# Fitting a minibinder to a siderophore-interacting protein

This site on the siderophore-interacting protein of Enterobacteriaceae poses a problem of mixed chemistry. Small nonpolar residues and aromatic rings lie among charged side chains, so a partner must cover the former without stranding the latter away from water. All structures and outcomes here are computed rather than measured, and real binding may differ.

Target sequence: MVPEDYAYQLYVCDESGMPALRRRLETLSKLAVKPQVSALVSVRDNACQDYLAHLDGFNIEWLAHDEQAVDARLAQMQIPADDYFIWITGEGKVVKNLSRRFEAEQYDPQRVRAAAYWHAK

Starting minibinder: MVFIYEIERTERDVERDGRTYDVWHATVEVGDRREEITARVDVETDEMEILSGPTDDPRLVEDLIDAIDWAYLIARRRYLN

Co-folded model of the target and the binder:
Amino acid sequence: MVPEDYAYQLYVCDESGMPALRRRLETLSKLAVKPQVSALVSVRDNACQDYLAHLDGFNIEWLAHDEQAVDARLAQMQIPADDYFIWITGEGKVVKNLSRRFEAEQYDPQRVRAAAYWHAK
Amino acid sequence: MVFIYEIERTERDVERDGRTYDVWHATVEVGDRREEITARVDVETDEMEILSGPTDDPRLVEDLIDAIDWAYLIARRRYLN
Repeated sequence: MVPEDYAYQLYVCDESGMPALRRRLETLSKLAVKPQVSALVSVRDNACQDYLAHLDGFNIEWLAHDEQAVDARLAQMQIPADDYFIWITGEGKVVKNLSRRFEAEQYDPQRVRAAAYWHAK
Repeated sequence: MVFIYEIERTERDVERDGRTYDVWHATVEVGDRREEITARVDVETDEMEILSGPTDDPRLVEDLIDAIDWAYLIARRRYLN
């Protein structure tokens, strides 16, 4: 079970991670004091935005289905040095690359969760 | 990290004891080990039960539920009209 009480939470996913993201954010929306959330969602089709349209109070950013777009946005973000959680979901190669990125930047591995839901051939 | 290599609905609309199920098969990697998982989903309630595979890791079960939800969204074409 992923702890809910990190003050800053960063979610990075593609279309395959959207059910997990929706379920997580619905849980967080019930908290009396909501964390600061940024979600980077890499999609091919803008219609995907309807899937999360009921979620308020979270910063959901819709990115092109492009690893460089995700990398560029991450380079601009300032993740707090403490009290953070990072969750990466999506395609296996992208998840592995993002996991290695956060490891190389010396983020605490106990605060980074990664799961791959599909594999491109 | 949990890595789902393949996920496939292997049986559809299986009737048993008055209930209708779909059966899903997944090939996953947990750490250095590759595991095979079979699960069934009650099509009316969306309740899922792991039929075979490692069931003692609740994070794996959560990731599998989320991946099956994604597969159903593709099948129902909820992202596209």

The 81-residue starting binder, which has no reliable placement on the target, is the first working design. Every mutation is in the binder.

## 1. F3Y + W70Q

Binder F3 lies in the first strand and W70 in the helix, neither with assignable contacts. The variant comes out behind in the prediction and is dropped. Both positions become more polar, but no clear binding mode emerges to explain the loss.

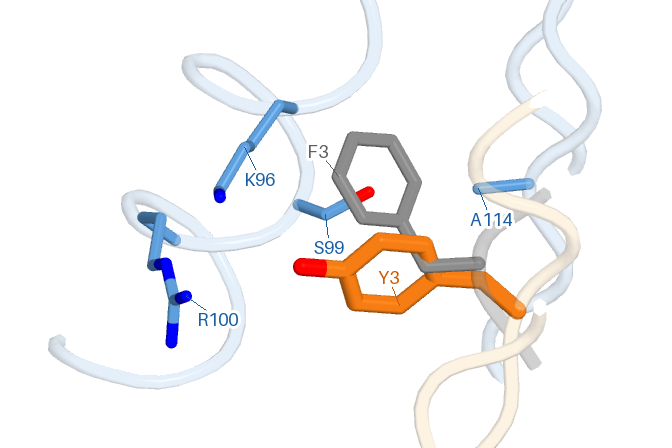
F3Y near target K96, S99, R100 and A114, with the old binder laid onto the new pose (old side chain gray, new orange, target residues blue). Here and below, any dashes link polar atoms that lie close in one sampled model; the description keeps to bonds found in a majority of the models.

## 2. E29A + D63P

Two acids without defined partners are replaced, E29 in the binder's third strand and D63 in its helix. Predicted affinity is lower, so the starting design stays. Placement remains uncertain, though proline, lacking an amide hydrogen, may disturb the helix.

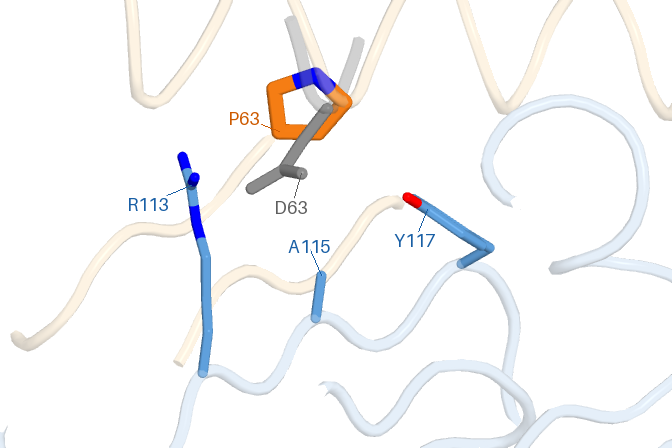
D63P beside target R113, A115 and Y117.

## 3. W70M + Y79L

Two aromatic residues of the binder helix, again without known contacts, become aliphatic. The modelled interaction gets weaker, and neither mutation is kept. There is still no dependable interface from which to read a cause.

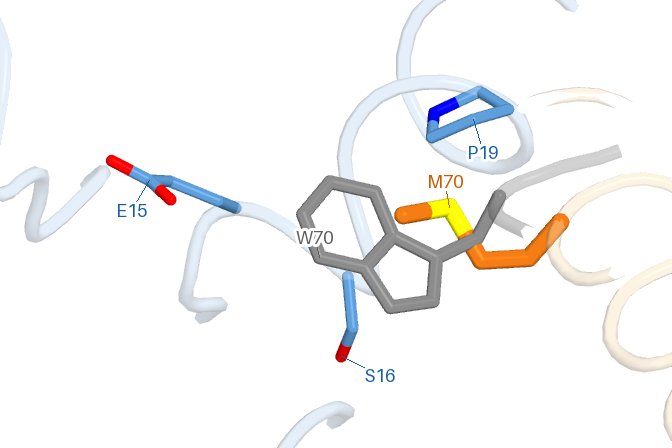
W70M beside target E15, S16 and P19.

## 4. F3L + I65F

The binder's first strand loses a ring and its helix gains one, at positions with no established contacts. This variant comes out far ahead in the prediction and becomes the working design.

The binder now has a defined position, with L3 against target K96 and H119, and F65 against target R23. Leucine may fit along the lysine's hydrocarbon stem better than phenylalanine or tyrosine, while F65 offers arginine a flat face. Either mutation could be responsible.

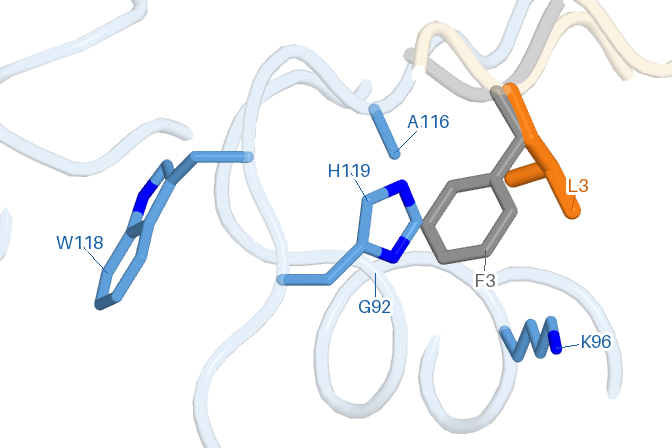
F3L among target G92, K96, A116, W118 and H119.

## 5. M1I + A67L

The binder's terminal M1 rests on target V95, K96 and A114, and its helical A67 on target Y117. Predicted affinity is much lower, and the pair is discarded. The binder loses its defined position, perhaps because leucine crowds the tyrosine or isoleucine lacks methionine's flexible reach.

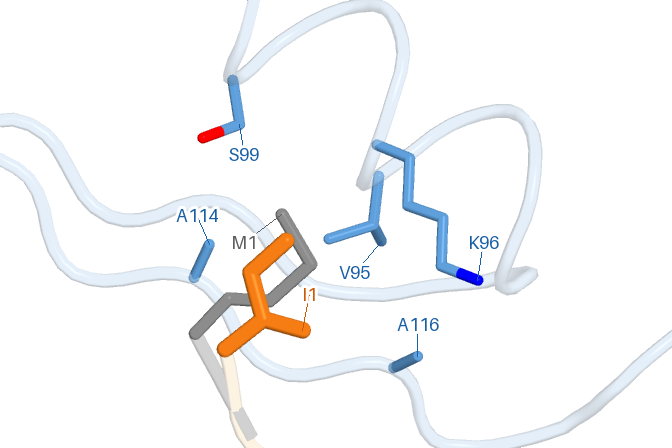
M1I near target V95, K96, S99 and A114.

## 6. D69A + W70Y

In the binder helix, D69 touches target P19 and forms a salt bridge with target R23, while W70 covers target S16, P19 and W118. The modelled interaction gets much stronger, and both mutations are carried forward.

Binder A69 keeps the proline contact, and Y70 lies against target E15, S16 and P19. Target R23 finds a new salt-bridge partner in binder E62. Alanine plausibly suits the nonpolar proline better than a carboxylate does, and tyrosine may fit more easily than tryptophan, but their contributions cannot be separated.

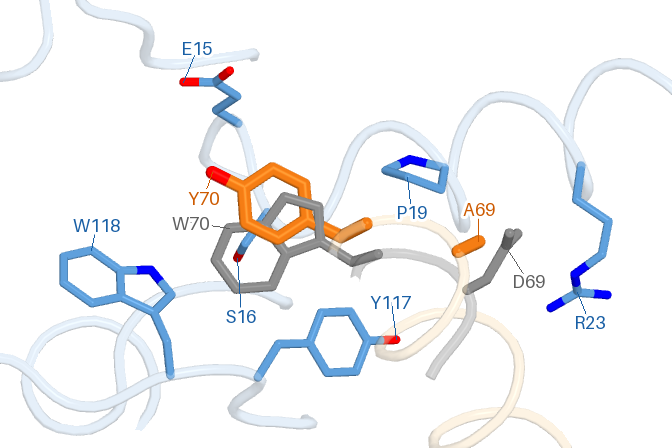
D69A + W70Y with target E15, S16, P19, R23 and W118.

## 7. D66F + Y70L

Helical D66 of the binder touches target A20 and Y117 and pairs with R23; binder Y70 covers target E15, S16 and P19. The variant falls far behind in the prediction and is set aside. No reliable arrangement survives, possibly because a salt bridge and a fitted ring are removed together.

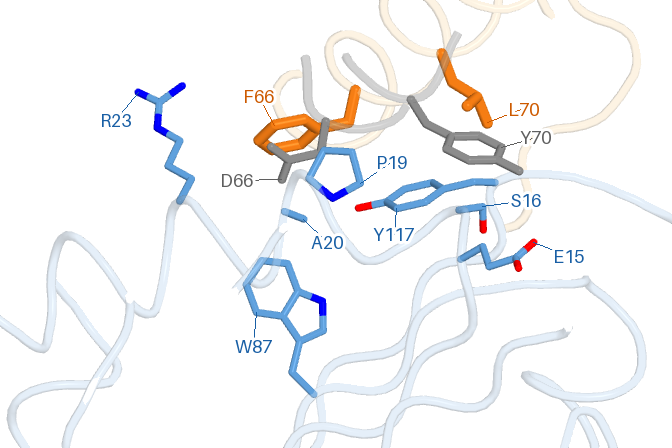
D66F + Y70L with target E15, S16, P19, A20, R23 and Y117.

## 8. V2F + I7W

Binder V2, in the first strand, makes backbone hydrogen bonds with target A114 and A116, while loop residue I7 grazes target Y117. Predicted affinity is far lower, leaving the working design unchanged.

Binder F2 only brushes target A114, and W7 finds no lasting partner, although binder R59 gains a hydrogen bond involving backbone with target R113. The lost strand pairing suggests that a ring is too bulky at position 2.

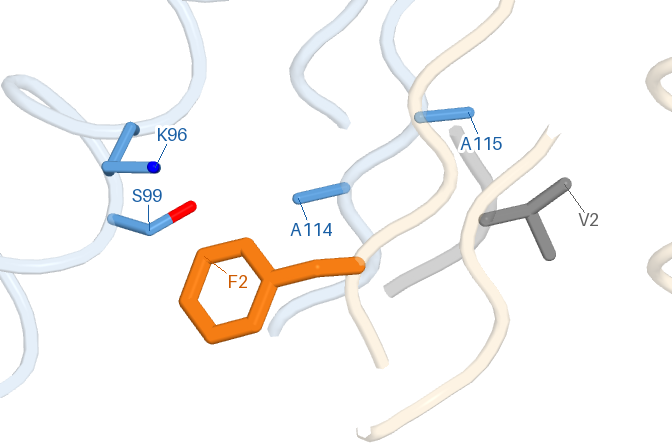
V2F near target K96, S99, A114 and A115.

## 9. Y5Q + D63W

Binder Y5, in the first strand, leans on target H119; helical D63 forms a salt bridge with target R113 and touches A115. The modelled interaction weakens greatly, and the variant is dropped.

Binder Q5 scarcely reaches the histidine. W63 meets target Y117 and binder L3 gains target A116, but the arginine loses its bridges to both binder D63 and E62. Those lost charge pairs probably account for part of the cost.

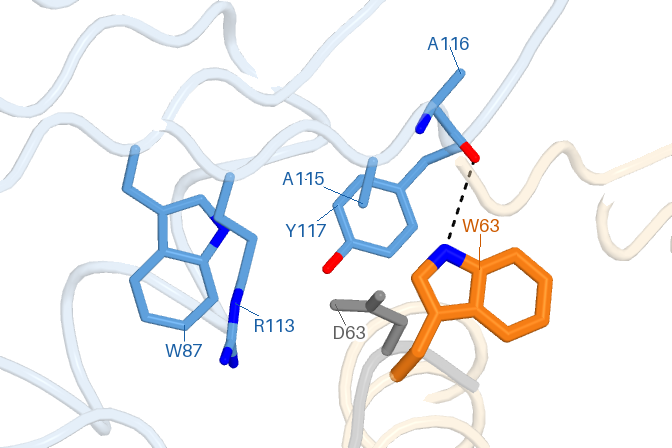
D63W among target W87, R113, A115 and Y117.

## 10. V2E + R59P

Binder V2 pairs through its backbone with target A114 and A116, and helical R59 lies against the target's M1 and R113. The prediction puts this variant far behind, so it is not kept. Its placement becomes uncertain. Glutamate favors strands less than valine does, and proline may distort the helix.

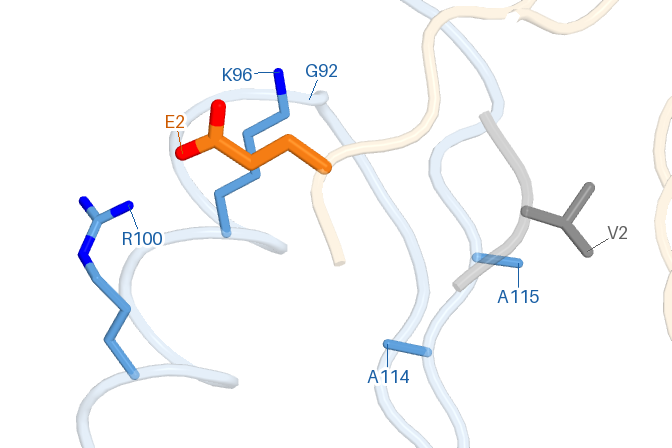
V2E, laid onto the earlier design's pose, near target K96, R100, A114 and A115.

## 11. I4V + L73V

Binder strand residue I4 touches target Y117 and makes backbone hydrogen bonds to A116 and H119; helical L73 meets target Y51. With both shortened, predicted affinity is much lower, and the working design stands.

Binder V4 loses the bond to target H119, V73 merely skims target P19 and Y51, and V2 loses its bond to target A114. Binder L3 does gain target A116. The longer side chains may be needed to seat strand and helix together.

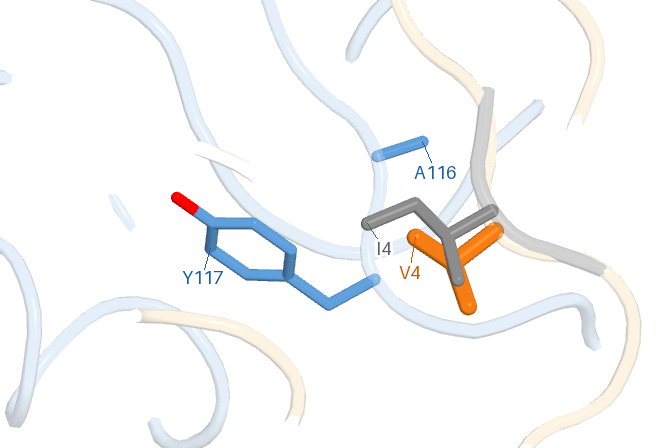
I4V beside target A116 and Y117.

## 12. M1K + L73R

Positive charges replace binder M1, which contacts target V95, K96 and A114, and binder L73, which contacts target Y51. The modelled interaction gets far weaker, and both are rejected. No clear binding mode remains. Burying either charge is probably costly, and target K96 may repel the new lysine.

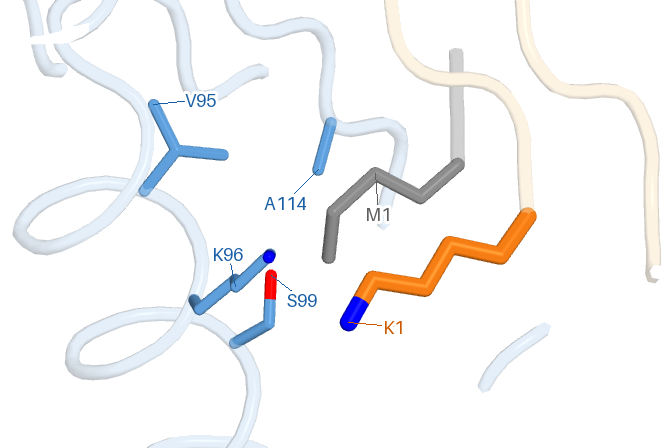
M1K, laid onto the earlier design's pose, near target V95, K96, S99 and A114.

## 13. Y5Q + Y70V

Two binder tyrosines are exchanged: Y5, against target H119, and Y70, against target E15, S16 and P19. The variant comes out far behind in the prediction and is abandoned. It cannot be placed reliably, which suggests that at least one ring supplies important contact surface.

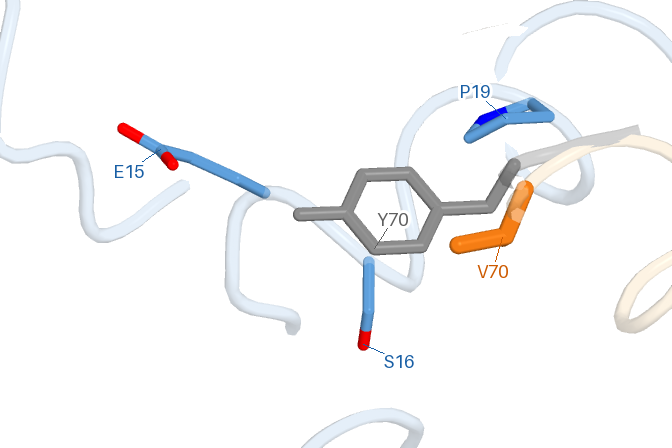
Y70V beside target E15, S16 and P19.

## 14. V2I + A71Q

Binder V2 hydrogen-bonds to the backbone of target A114 and A116, whereas helical A71 has no persistent target contact. Predicted affinity is higher, and this becomes the working design.

Binder I2 keeps the same bonds, and Q71 also stays clear of the target, so the contacts do not explain the gain. Isoleucine does preserve valine's strand-favoring β-branch.

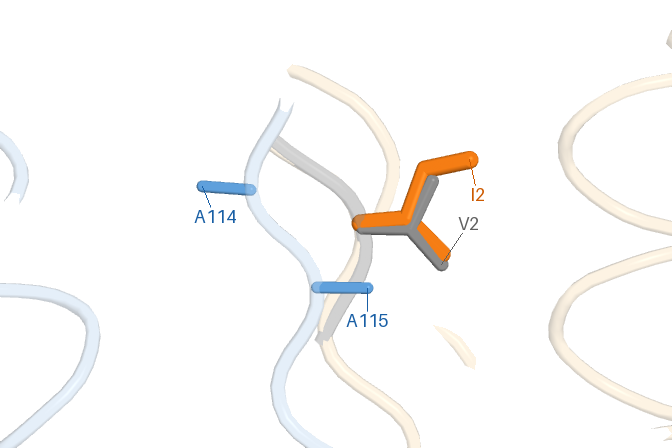
V2I beside target A114 and A115.

## 15. I2S + E62Q

Binder I2 pairs with target A114 and A116, and helical E62 forms a salt bridge with target R113. The modelled interaction gets weaker, so neither mutation is retained.

Binder S2 keeps the backbone bonds, but Q62 trades the bridge for contact with target R23. Binder D63 lets go of target Y117, and F65 of target R23. The missing charge may shift the helix, or serine may loosen the strand.

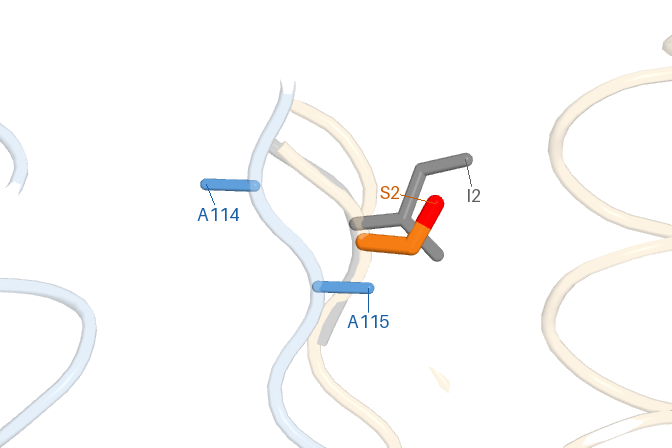
I2S beside target A114 and A115.

## 16. M1G + I68A

Binder M1 sits on target V95, K96 and A114, while helical I68 makes no sustained contact. Trimming both leaves predicted affinity much lower, and the variant is discarded.

Binder G1 hardly meets target A114. Binder I2 and L3 gain target A115 and A116 respectively, but L3 loses target K96, I4 its bond to target H119, and F65 target R23. Methionine may anchor the strand's end, and I68 may support the binder's own fold.

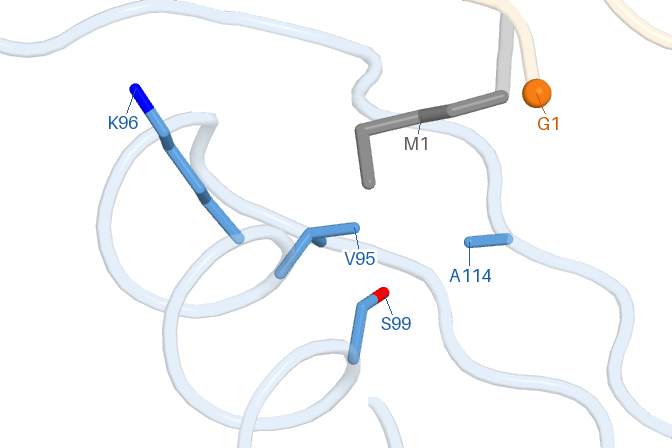
M1G near target V95, K96, S99 and A114.

## 17. A67Y + Y70R

On the binder helix, A67 abuts target Y117, and Y70 covers target E15, S16 and P19. This pair lands far behind in the prediction and is not adopted. A defined interface is lost. Tyrosine may overfill position 67, as leucine may have done, and any attraction between arginine and target E15 apparently fails to compensate.

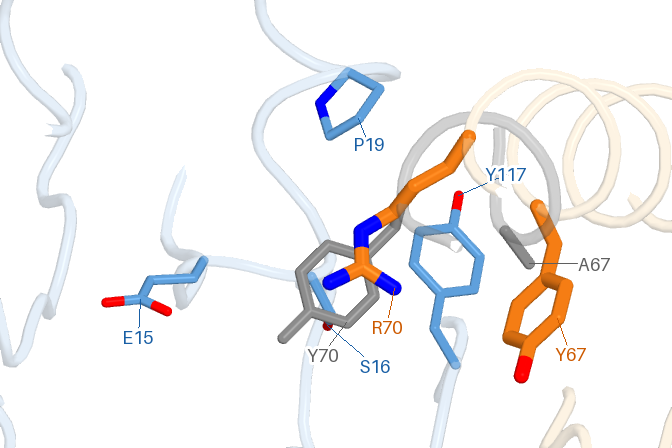
A67Y + Y70R with target E15, S16, P19 and Y117.

## The resulting design

Variant 14 is the best overall, far ahead of the start in the prediction. It carries V2I + F3L + I65F + D69A + W70Y + A71Q.

Final sequence: MILIYEIERTERDVERDGRTYDVWHATVEVGDRREEITARVDVETDEMEILSGPTDDPRLVEDLFDAIAYQYLIARRRYLN

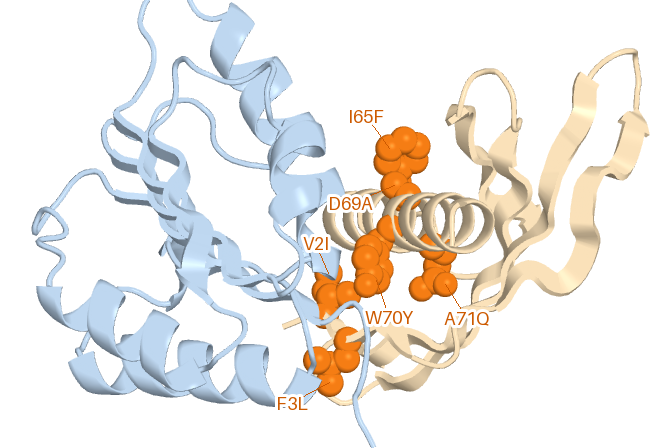
The final complex, with the target pale blue, the binder pale orange and side chains that differ from the start as orange spheres.

## What this target wants

The predictions favor a binder that pairs a strand with target A114 and A116 and lays a helix alongside. Because the mutations come in pairs, individual preferences remain inferences.

At the binder's N-terminus, they favor methionine at position 1, β-branched hydrophobic residues at 2 and 4 (isoleucine in both), leucine at 3 against target K96, and tyrosine at 5 against target H119.

In the helix, they favor acids at 62 and 63 for target R113, and at 66 for target R23, which also meets binder F65. Alanines at 67 and 69 fit against target Y117 and P19. Binder Y70 covers target E15, S16 and P19, L73 reaches target Y51, and R77 pairs with target E15.

The predictions disfavor removing those acids, adding bulk at 67, placing a ring or a polar side chain at 2, shortening or charging 1 and 73, and giving up the rings at 5 and 70.